# An antibody Fv against a PadR family regulator

The target is a PadR family transcriptional regulator from Chryseolinea soli, or possibly one domain of it.

Target sequence: MKGYIGEFEELVLLTIASLGEDAYGVSIKEDIEKRSDRSISIGALHSTITRLEEKGLIKSWLGEPTQERGGRRKRFFEITHQGKLSLHHIKDLRDELWKLSRTALSLAK

The site spans loop residues G20, E21, D22, Y24, E64, T66, K74 and T80, strand residues K59, S60, W61, F76 and E78, and helix residues S27, E30, H81 and K84.

Starting Fv: VH: EVQLVESGGGLVQPGGSLRLSCAASEFTLSSYGMSWVRQAPGKGLEWVSVIRRRGNTNYADSVKGRFTISRDNSKNTLYLQMNSLRAEDTGVYYCARIDRFSDDYWGQGTLVTVSS VL: DIQMTQSPSSLSASVGDRVTITCQASQDIGRSLNWYQQKPGKAPKLLIFDGSTLQTGVPSRFSASGSGTDFTFTISSLQPEDIATYYCHQRYKGRRTFGQGTRLEIK

Predicted structure:
Amino acid sequence: MKGYIGEFEELVLLTIASLGEDAYGVSIKEDIEKRSDRSISIGALHSTITRLEEKGLIKSWLGEPTQERGGRRKRFFEITHQGKLSLHHIKDLRDELWKLSRTALSLAK
Amino acid sequence: EVQLVESGGGLVQPGGSLRLSCAASEFTLSSYGMSWVRQAPGKGLEWVSVIRRRGNTNYADSVKGRFTISRDNSKNTLYLQMNSLRAEDTGVYYCARIDRFSDDYWGQGTLVTVSS
Amino acid sequence: DIQMTQSPSSLSASVGDRVTITCQASQDIGRSLNWYQQKPGKAPKLLIFDGSTLQTGVPSRFSASGSGTDFTFTISSLQPEDIATYYCHQRYKGRRTFGQGTRLEIK
Repeated sequence: MKGYIGEFEELVLLTIASLGEDAYGVSIKEDIEKRSDRSISIGALHSTITRLEEKGLIKSWLGEPTQERGGRRKRFFEITHQGKLSLHHIKDLRDELWKLSRTALSLAK
Repeated sequence: EVQLVESGGGLVQPGGSLRLSCAASEFTLSSYGMSWVRQAPGKGLEWVSVIRRRGNTNYADSVKGRFTISRDNSKNTLYLQMNSLRAEDTGVYYCARIDRFSDDYWGQGTLVTVSS
Repeated sequence: DIQMTQSPSSLSASVGDRVTITCQASQDIGRSLNWYQQKPGKAPKLLIFDGSTLQTGVPSRFSASGSGTDFTFTISSLQPEDIATYYCHQRYKGRRTFGQGTRLEIK
């Protein structure tokens, strides 16, 4: 896999995957903020989404206009197969290190 | 276990209206996307409409402007309002739950017949 | 919309046979394709999603491969309970289209 992805890129990519067909800028921001109890700038999110798309880890399309008044078309995102592979590689490395570290990281009572 | 039960089908004349219901049990309907898929007698499956978890909707071109998908989260029920019905709308209507991008659980369907 | 062309439209095979069904998209859809089984008188059932991933509880004799425009669904050793119509289903970029179906019968 070419190109390492950072922690925030991984978080955004996982969030897109978890939202399924509901992944768009506002929904991604709100979901991350709700789960992490933190504020995320829209600029940082847009920058991260752009990098993920440039790396081929997500794809996007414009949705249909909504029934909402004045609503603009939402840009939806979906994780690609390459994106899924990247997440699995990161998870597999962490799982291996956790297994090797189980004694040292034990919180035994 | 997850169950989806459609109702509201029946015989209707062209130009008429019907409202289909899909009662969900053993899961919270608002936590998933939901879809309607129809099947004309002896024919294949045709996607009709989707409502996504956060309320965004899409329609097949053949029903756009005539059909409205909606839900009532307090009743855990999905609806399809069908107006200006045509003979080609005849078929069995299934509701299905969407997990991410896949219709993972389906109801048994309700028959809609549009005939004079 | 994206058209899905499924081949063959019907098929007869014997128990134990290897069965292959193909699906062709009118444009590149990546791996945005699912396979469904519909037994006579029953609702459809999801077998395979995202091109090749087996749904939980689906027997391993079912498999699928492909990306882009050409997709293949395989039953490695046909069983009597596999009598059904099989559908491919594209869900690329928020749109959805079923193939016309392949009716499978046992001889």

Binder residues carry H: or L: for the heavy or light chain, numbered sequentially along each; target residues have no prefix. Each step is compared with the baseline, the best design so far. All structures and binding changes here are computed, and none is measured.

## CDR-L1 beside K59 and H81

Step 1, L:S32P, underperforms in silico. The serine hydrogen-bonds to K59, which a proline side chain cannot do, and proline also constrains the backbone. Either effect could matter, but the variant's pose is too uncertain to say.

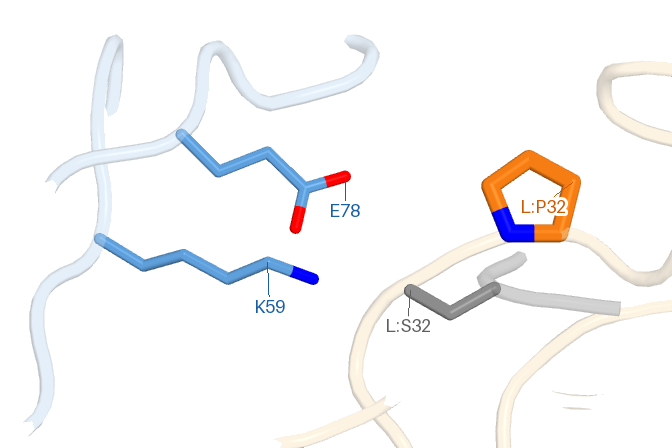
L:S32P is overlaid on the earlier pose near K59 and E78, with the old side chain gray, the new one orange and target residues blue. Here and below, any dashes link polar atoms that lie close in one sampled model; the text goes by what most predictions agree on, which may be fewer bonds.

With L:G30D + L:R31H in step 2, predicted binding is improved, and the pair enters the baseline. The glycine has no consistent contact, whereas the aspartate forms a salt bridge with K59. At L:31, histidine still rests against H81 but lacks arginine's hydrogen bond. Less positive charge near K59 plausibly helps, though this step cannot separate the two substitutions.

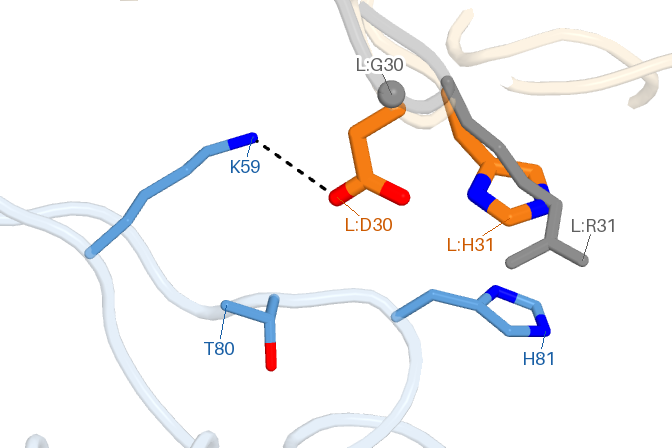
L:G30D and L:R31H are shown with K59, T80 and H81.

## The heavy-chain loops

Step 3, H:F101L in CDR-H3, leaves predicted binding about unchanged. Phenylalanine lies against G20, E21 and E78, while the smaller leucine only grazes E78 and K84. A new salt bridge from L:R91 to E21 may compensate. The baseline keeps phenylalanine.

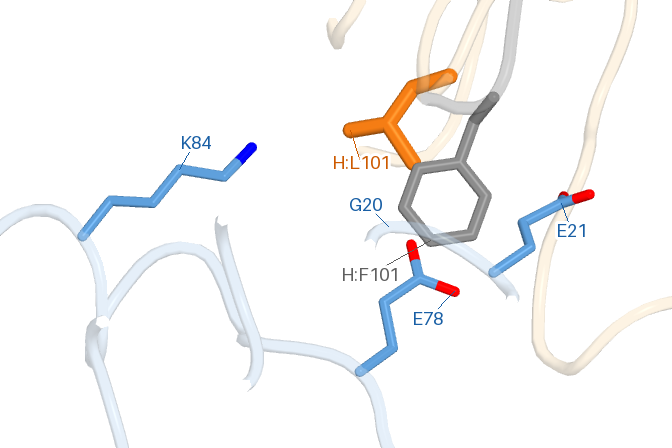
H:F101L is shown with G20, E21, E78 and K84.

In step 4, H:N56D in CDR-H2 scores above the baseline and is carried forward. A hydrogen bond to K74 becomes a salt bridge, and contact with F76 persists. Aspartate adds a complementary charge without changing size, which may outweigh the loss of the salt bridge between H:R52 and E21.

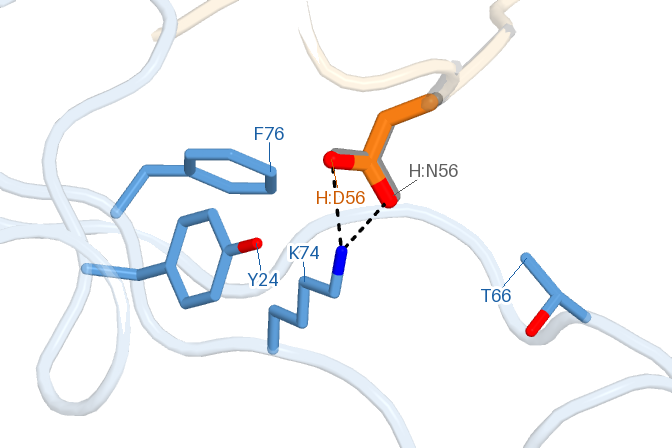
H:N56D is shown with Y24, T66, K74 and F76.

Nearby, H:N58D in step 5 scores about level and is not kept. Asparagine touches E64, so aspartate brings two negative charges together. H:R53 gains a hydrogen bond to the backbone of target leucine 19, perhaps offsetting the repulsion.

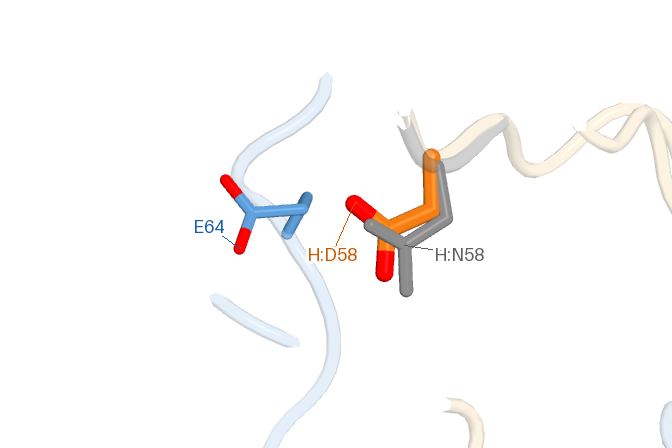
H:N58D is shown beside E64.

## Back to CDR-L1

Step 6 restores the starting arginine with L:H31R, and predicted binding is reduced. Both side chains lie against H81, so the contacts do not explain the difference. The reversal does suggest that histidine contributes in its own right.

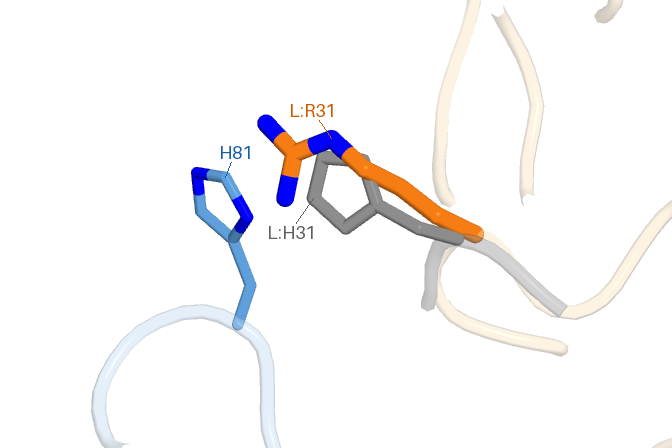
L:H31R is shown beside H81.

L:S32D, step 7, outperforms the baseline in silico and joins it. Serine's hydrogen bond to K59 becomes a salt bridge, placing a second aspartate on that lysine. The pairing seems worth two close approaches of like charges: L:D32 to E78, and L:R91 to K84.

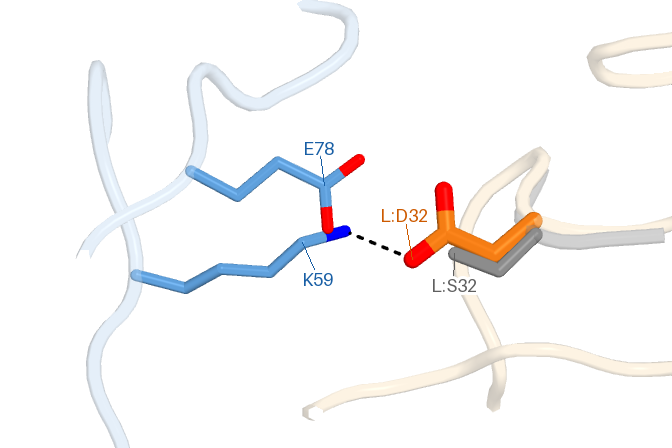
L:S32D is shown with K59 and E78.

## The CDR3 loops around E21

Step 8, L:R96E in CDR-L3, scores far below the baseline. Arginine forms a salt bridge with E21; glutamate shares that residue's charge and finds no lasting partner. The disturbance spreads: H:R52 loses its hydrogen bond to the E21 backbone, and H:F101 leaves E21 and E78. H:R100 gains a salt bridge with E78 but nears the positive K84, while H:F101 now meets A17. Charge reversal appears to unsettle the whole patch.

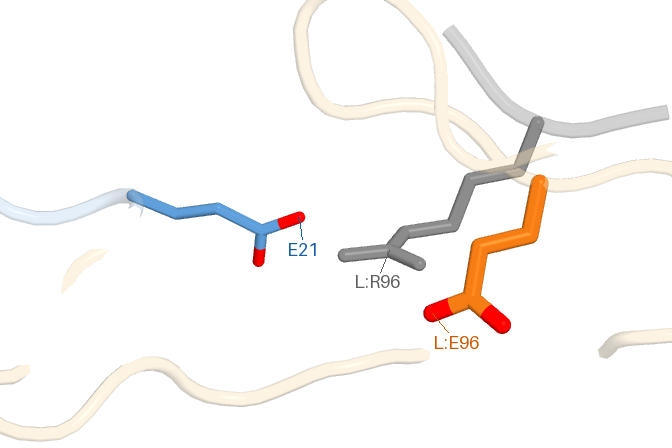
L:R96E is shown with E21.

Predicted binding is essentially unchanged by H:F101Y in step 9. Tyrosine preserves the ring's contacts with G20, E21 and E78 and adds a hydrogen bond to the G20 backbone. That bond may merely repay the cost of taking a polar group out of water. Phenylalanine stays.

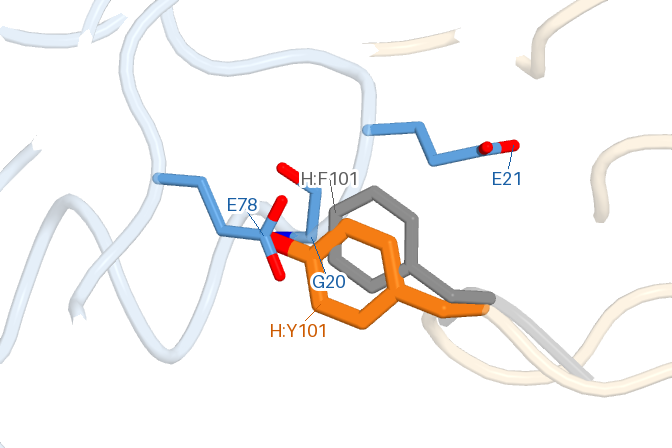
H:F101Y is shown with G20, E21 and E78.

Step 10 combines H:R100W + L:R96N and underperforms in silico. In CDR-H3, arginine only brushes G20 and E21, and tryptophan only brushes E21. Asparagine at L:96 gives up the E21 salt bridge. H:F101 also loses G20 and E21, and H:R54 its hydrogen bond to Y24. The missing salt bridge echoes step 8, but either substitution could be responsible.

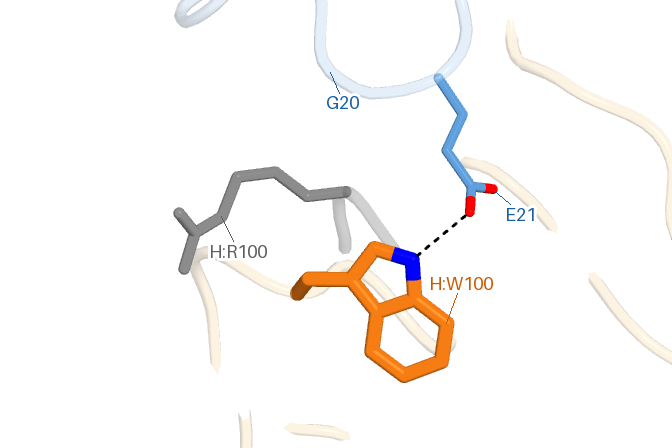
H:R100W is shown with G20 and E21.

## The light chain from W61 to K84

In step 11, L:K93R in CDR-L3 reduces predicted binding despite conserving charge. Lysine lies along both K59 and W61. Arginine keeps W61 and hydrogen-bonds to it through the backbone, but loses K59. The slimmer lysine may fit this strand better.

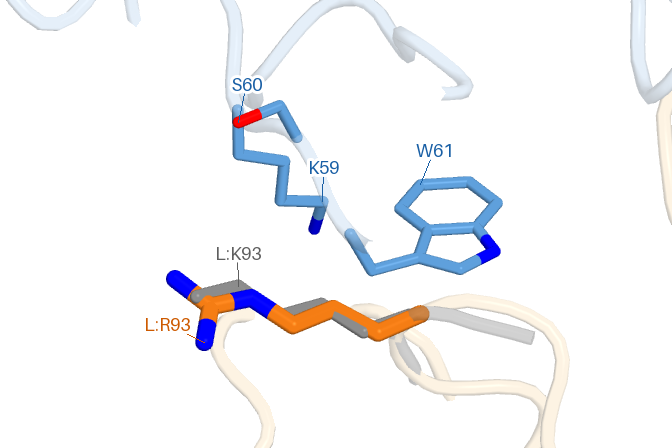
L:K93R is shown with K59, S60 and W61.

Step 12, L:D50V in CDR-L2, scores below the baseline. Aspartate pairs with K84, whereas nonpolar valine hardly reaches it, and H:F101 loses contact with E21. L:R91 moves clear of K84 and gains a salt bridge with E21, apparently too little to replace the lost pairing.

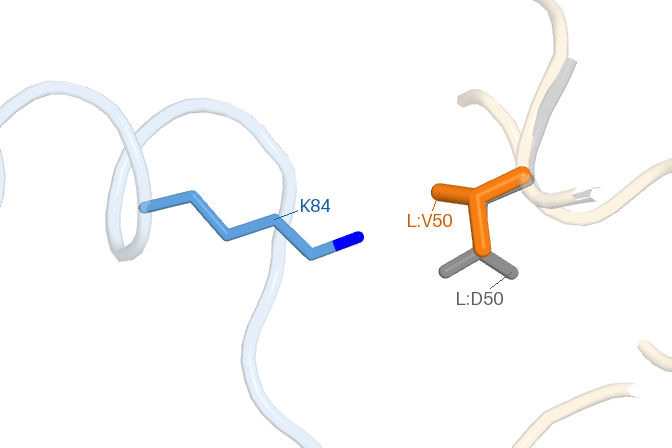
L:D50V is shown beside K84.

For L:H31R + L:R91Y in step 13, predicted binding is reduced. Arginine at L:31 adds a hydrogen bond to H81. Tyrosine at L:91 removes the like-charge approach to K84 but sacrifices the E78 salt bridge, and H:R54 loses its bond to Y24. Since L:H31R underperforms alone in step 6, the tyrosine's own effect remains unclear.

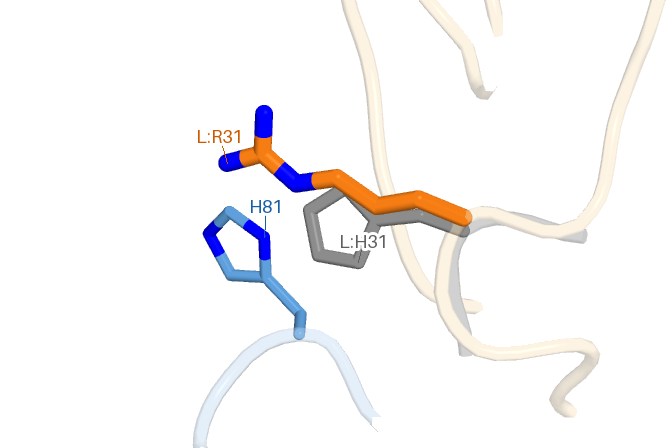
L:H31R is shown with H81.

## CDR-H2 and the CDR3 loops

Step 14 reverses an earlier substitution with H:D56N and scores about level. The K74 salt bridge returns to a hydrogen bond, with K74 and F76 both still in contact. Aspartate stays, but its advantage in step 4 now looks modest or dependent on the surrounding sequence.

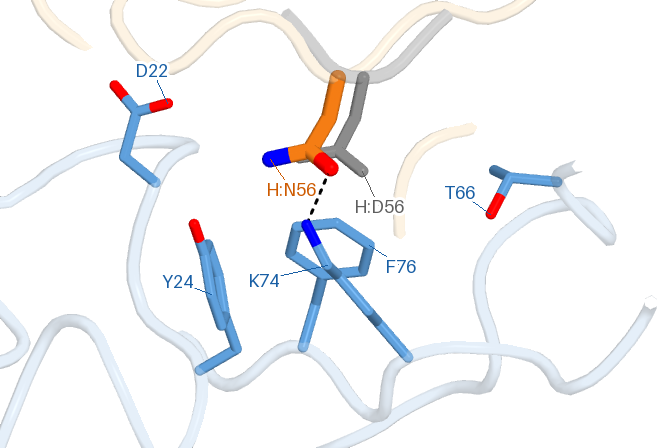
H:D56N is shown with D22, Y24, T66, K74 and F76.

H:D99Q in CDR-H3, step 15, improves predicted binding and is adopted. Neither side chain holds a contact with the target, so contacts offer no explanation. Removing a negative charge might suit the acidic region around E21, or alter the loop's shape, but both ideas are conjecture.

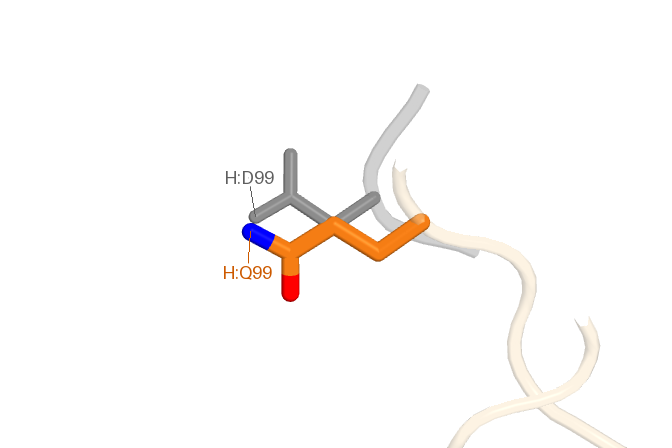
H:D99Q is shown with no target residue close enough to draw.

Step 16, L:Y92E in CDR-L3, underperforms in silico. Glutamate keeps tyrosine's contact with K59 and adds a salt bridge, while L:K93 loses its own contact with K59. With L:D30 and L:D32 already paired to that lysine, a third acid may crowd negative charge and poorly replace the ring.

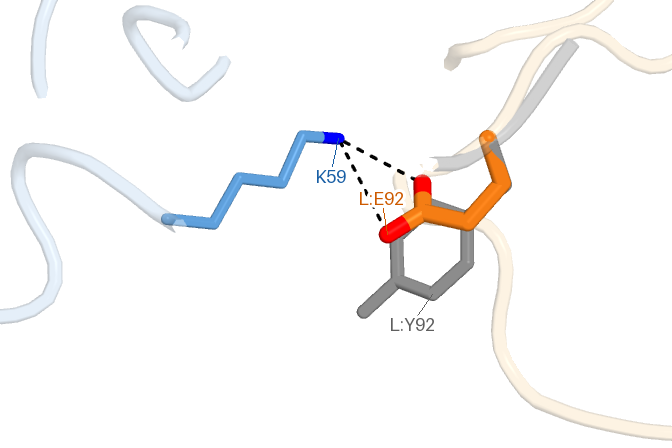
L:Y92E is shown beside K59.

Step 17 tries H:N58D on the updated baseline, and predicted binding is again about unchanged. Aspartate touches E64 as asparagine does, with no evident penalty for the like charges. Asparagine is retained.

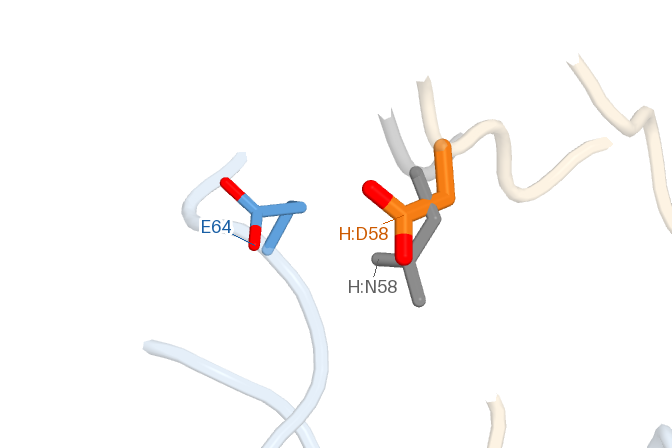
H:N58D is shown with E64.

## The resulting interface

The best design overall is the baseline from step 15, carrying H:N56D + H:D99Q + L:G30D + L:R31H + L:S32D. It scores far above the starting Fv, and its interface is predicted with confidence.

Final Fv: VH: EVQLVESGGGLVQPGGSLRLSCAASEFTLSSYGMSWVRQAPGKGLEWVSVIRRRGDTNYADSVKGRFTISRDNSKNTLYLQMNSLRAEDTGVYYCARIQRFSDDYWGQGTLVTVSS VL: DIQMTQSPSSLSASVGDRVTITCQASQDIDHDLNWYQQKPGKAPKLLIFDGSTLQTGVPSRFSASGSGTDFTFTISSLQPEDIATYYCHQRYKGRRTFGQGTRLEIK

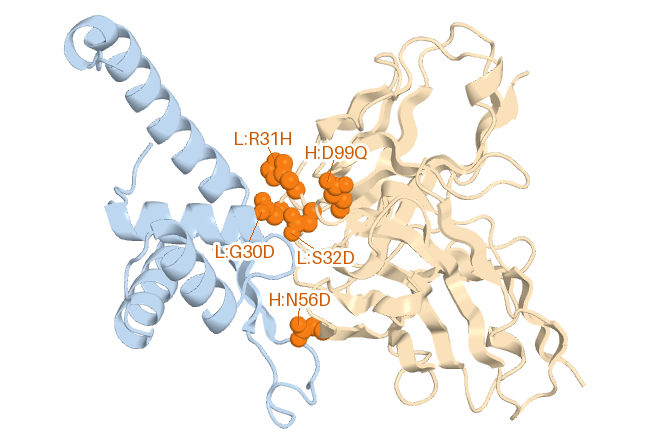
The final complex shows the target in pale blue, the binder in pale orange and side chains that differ from the start as orange spheres.

## What this target wants

The predictions favor acids facing the target's lysines: L:D30 and L:D32 at K59, L:D50 at K84, and, less decisively, H:D56 at K74. Alongside them, they prefer histidine at L:31 against H81, tyrosine at L:92 against K59, and lysine at L:93 along K59 and W61.

The target's acidic residues are met by basic side chains. H:R52 contacts E21, H:R53 pairs with D22, H:R54 with E30, framework H:K64 with E64, and L:R91 with E78, though none is tested alone. Arginine is also favored at L:96, even though its E21 salt bridge is not evident in the final model. H:F101 covers G20, E21 and E78 but tolerates leucine or tyrosine. H:58 accepts asparagine or aspartate, and H:99 does better with glutamine than aspartate.

Above all, the predictions argue against glutamate at L:96. They also disfavor proline at L:32, valine at L:50, arginine at L:31 or L:93, and a third acid for K59 at L:92. An added salt bridge or hydrogen bond is best judged together with the contacts it displaces.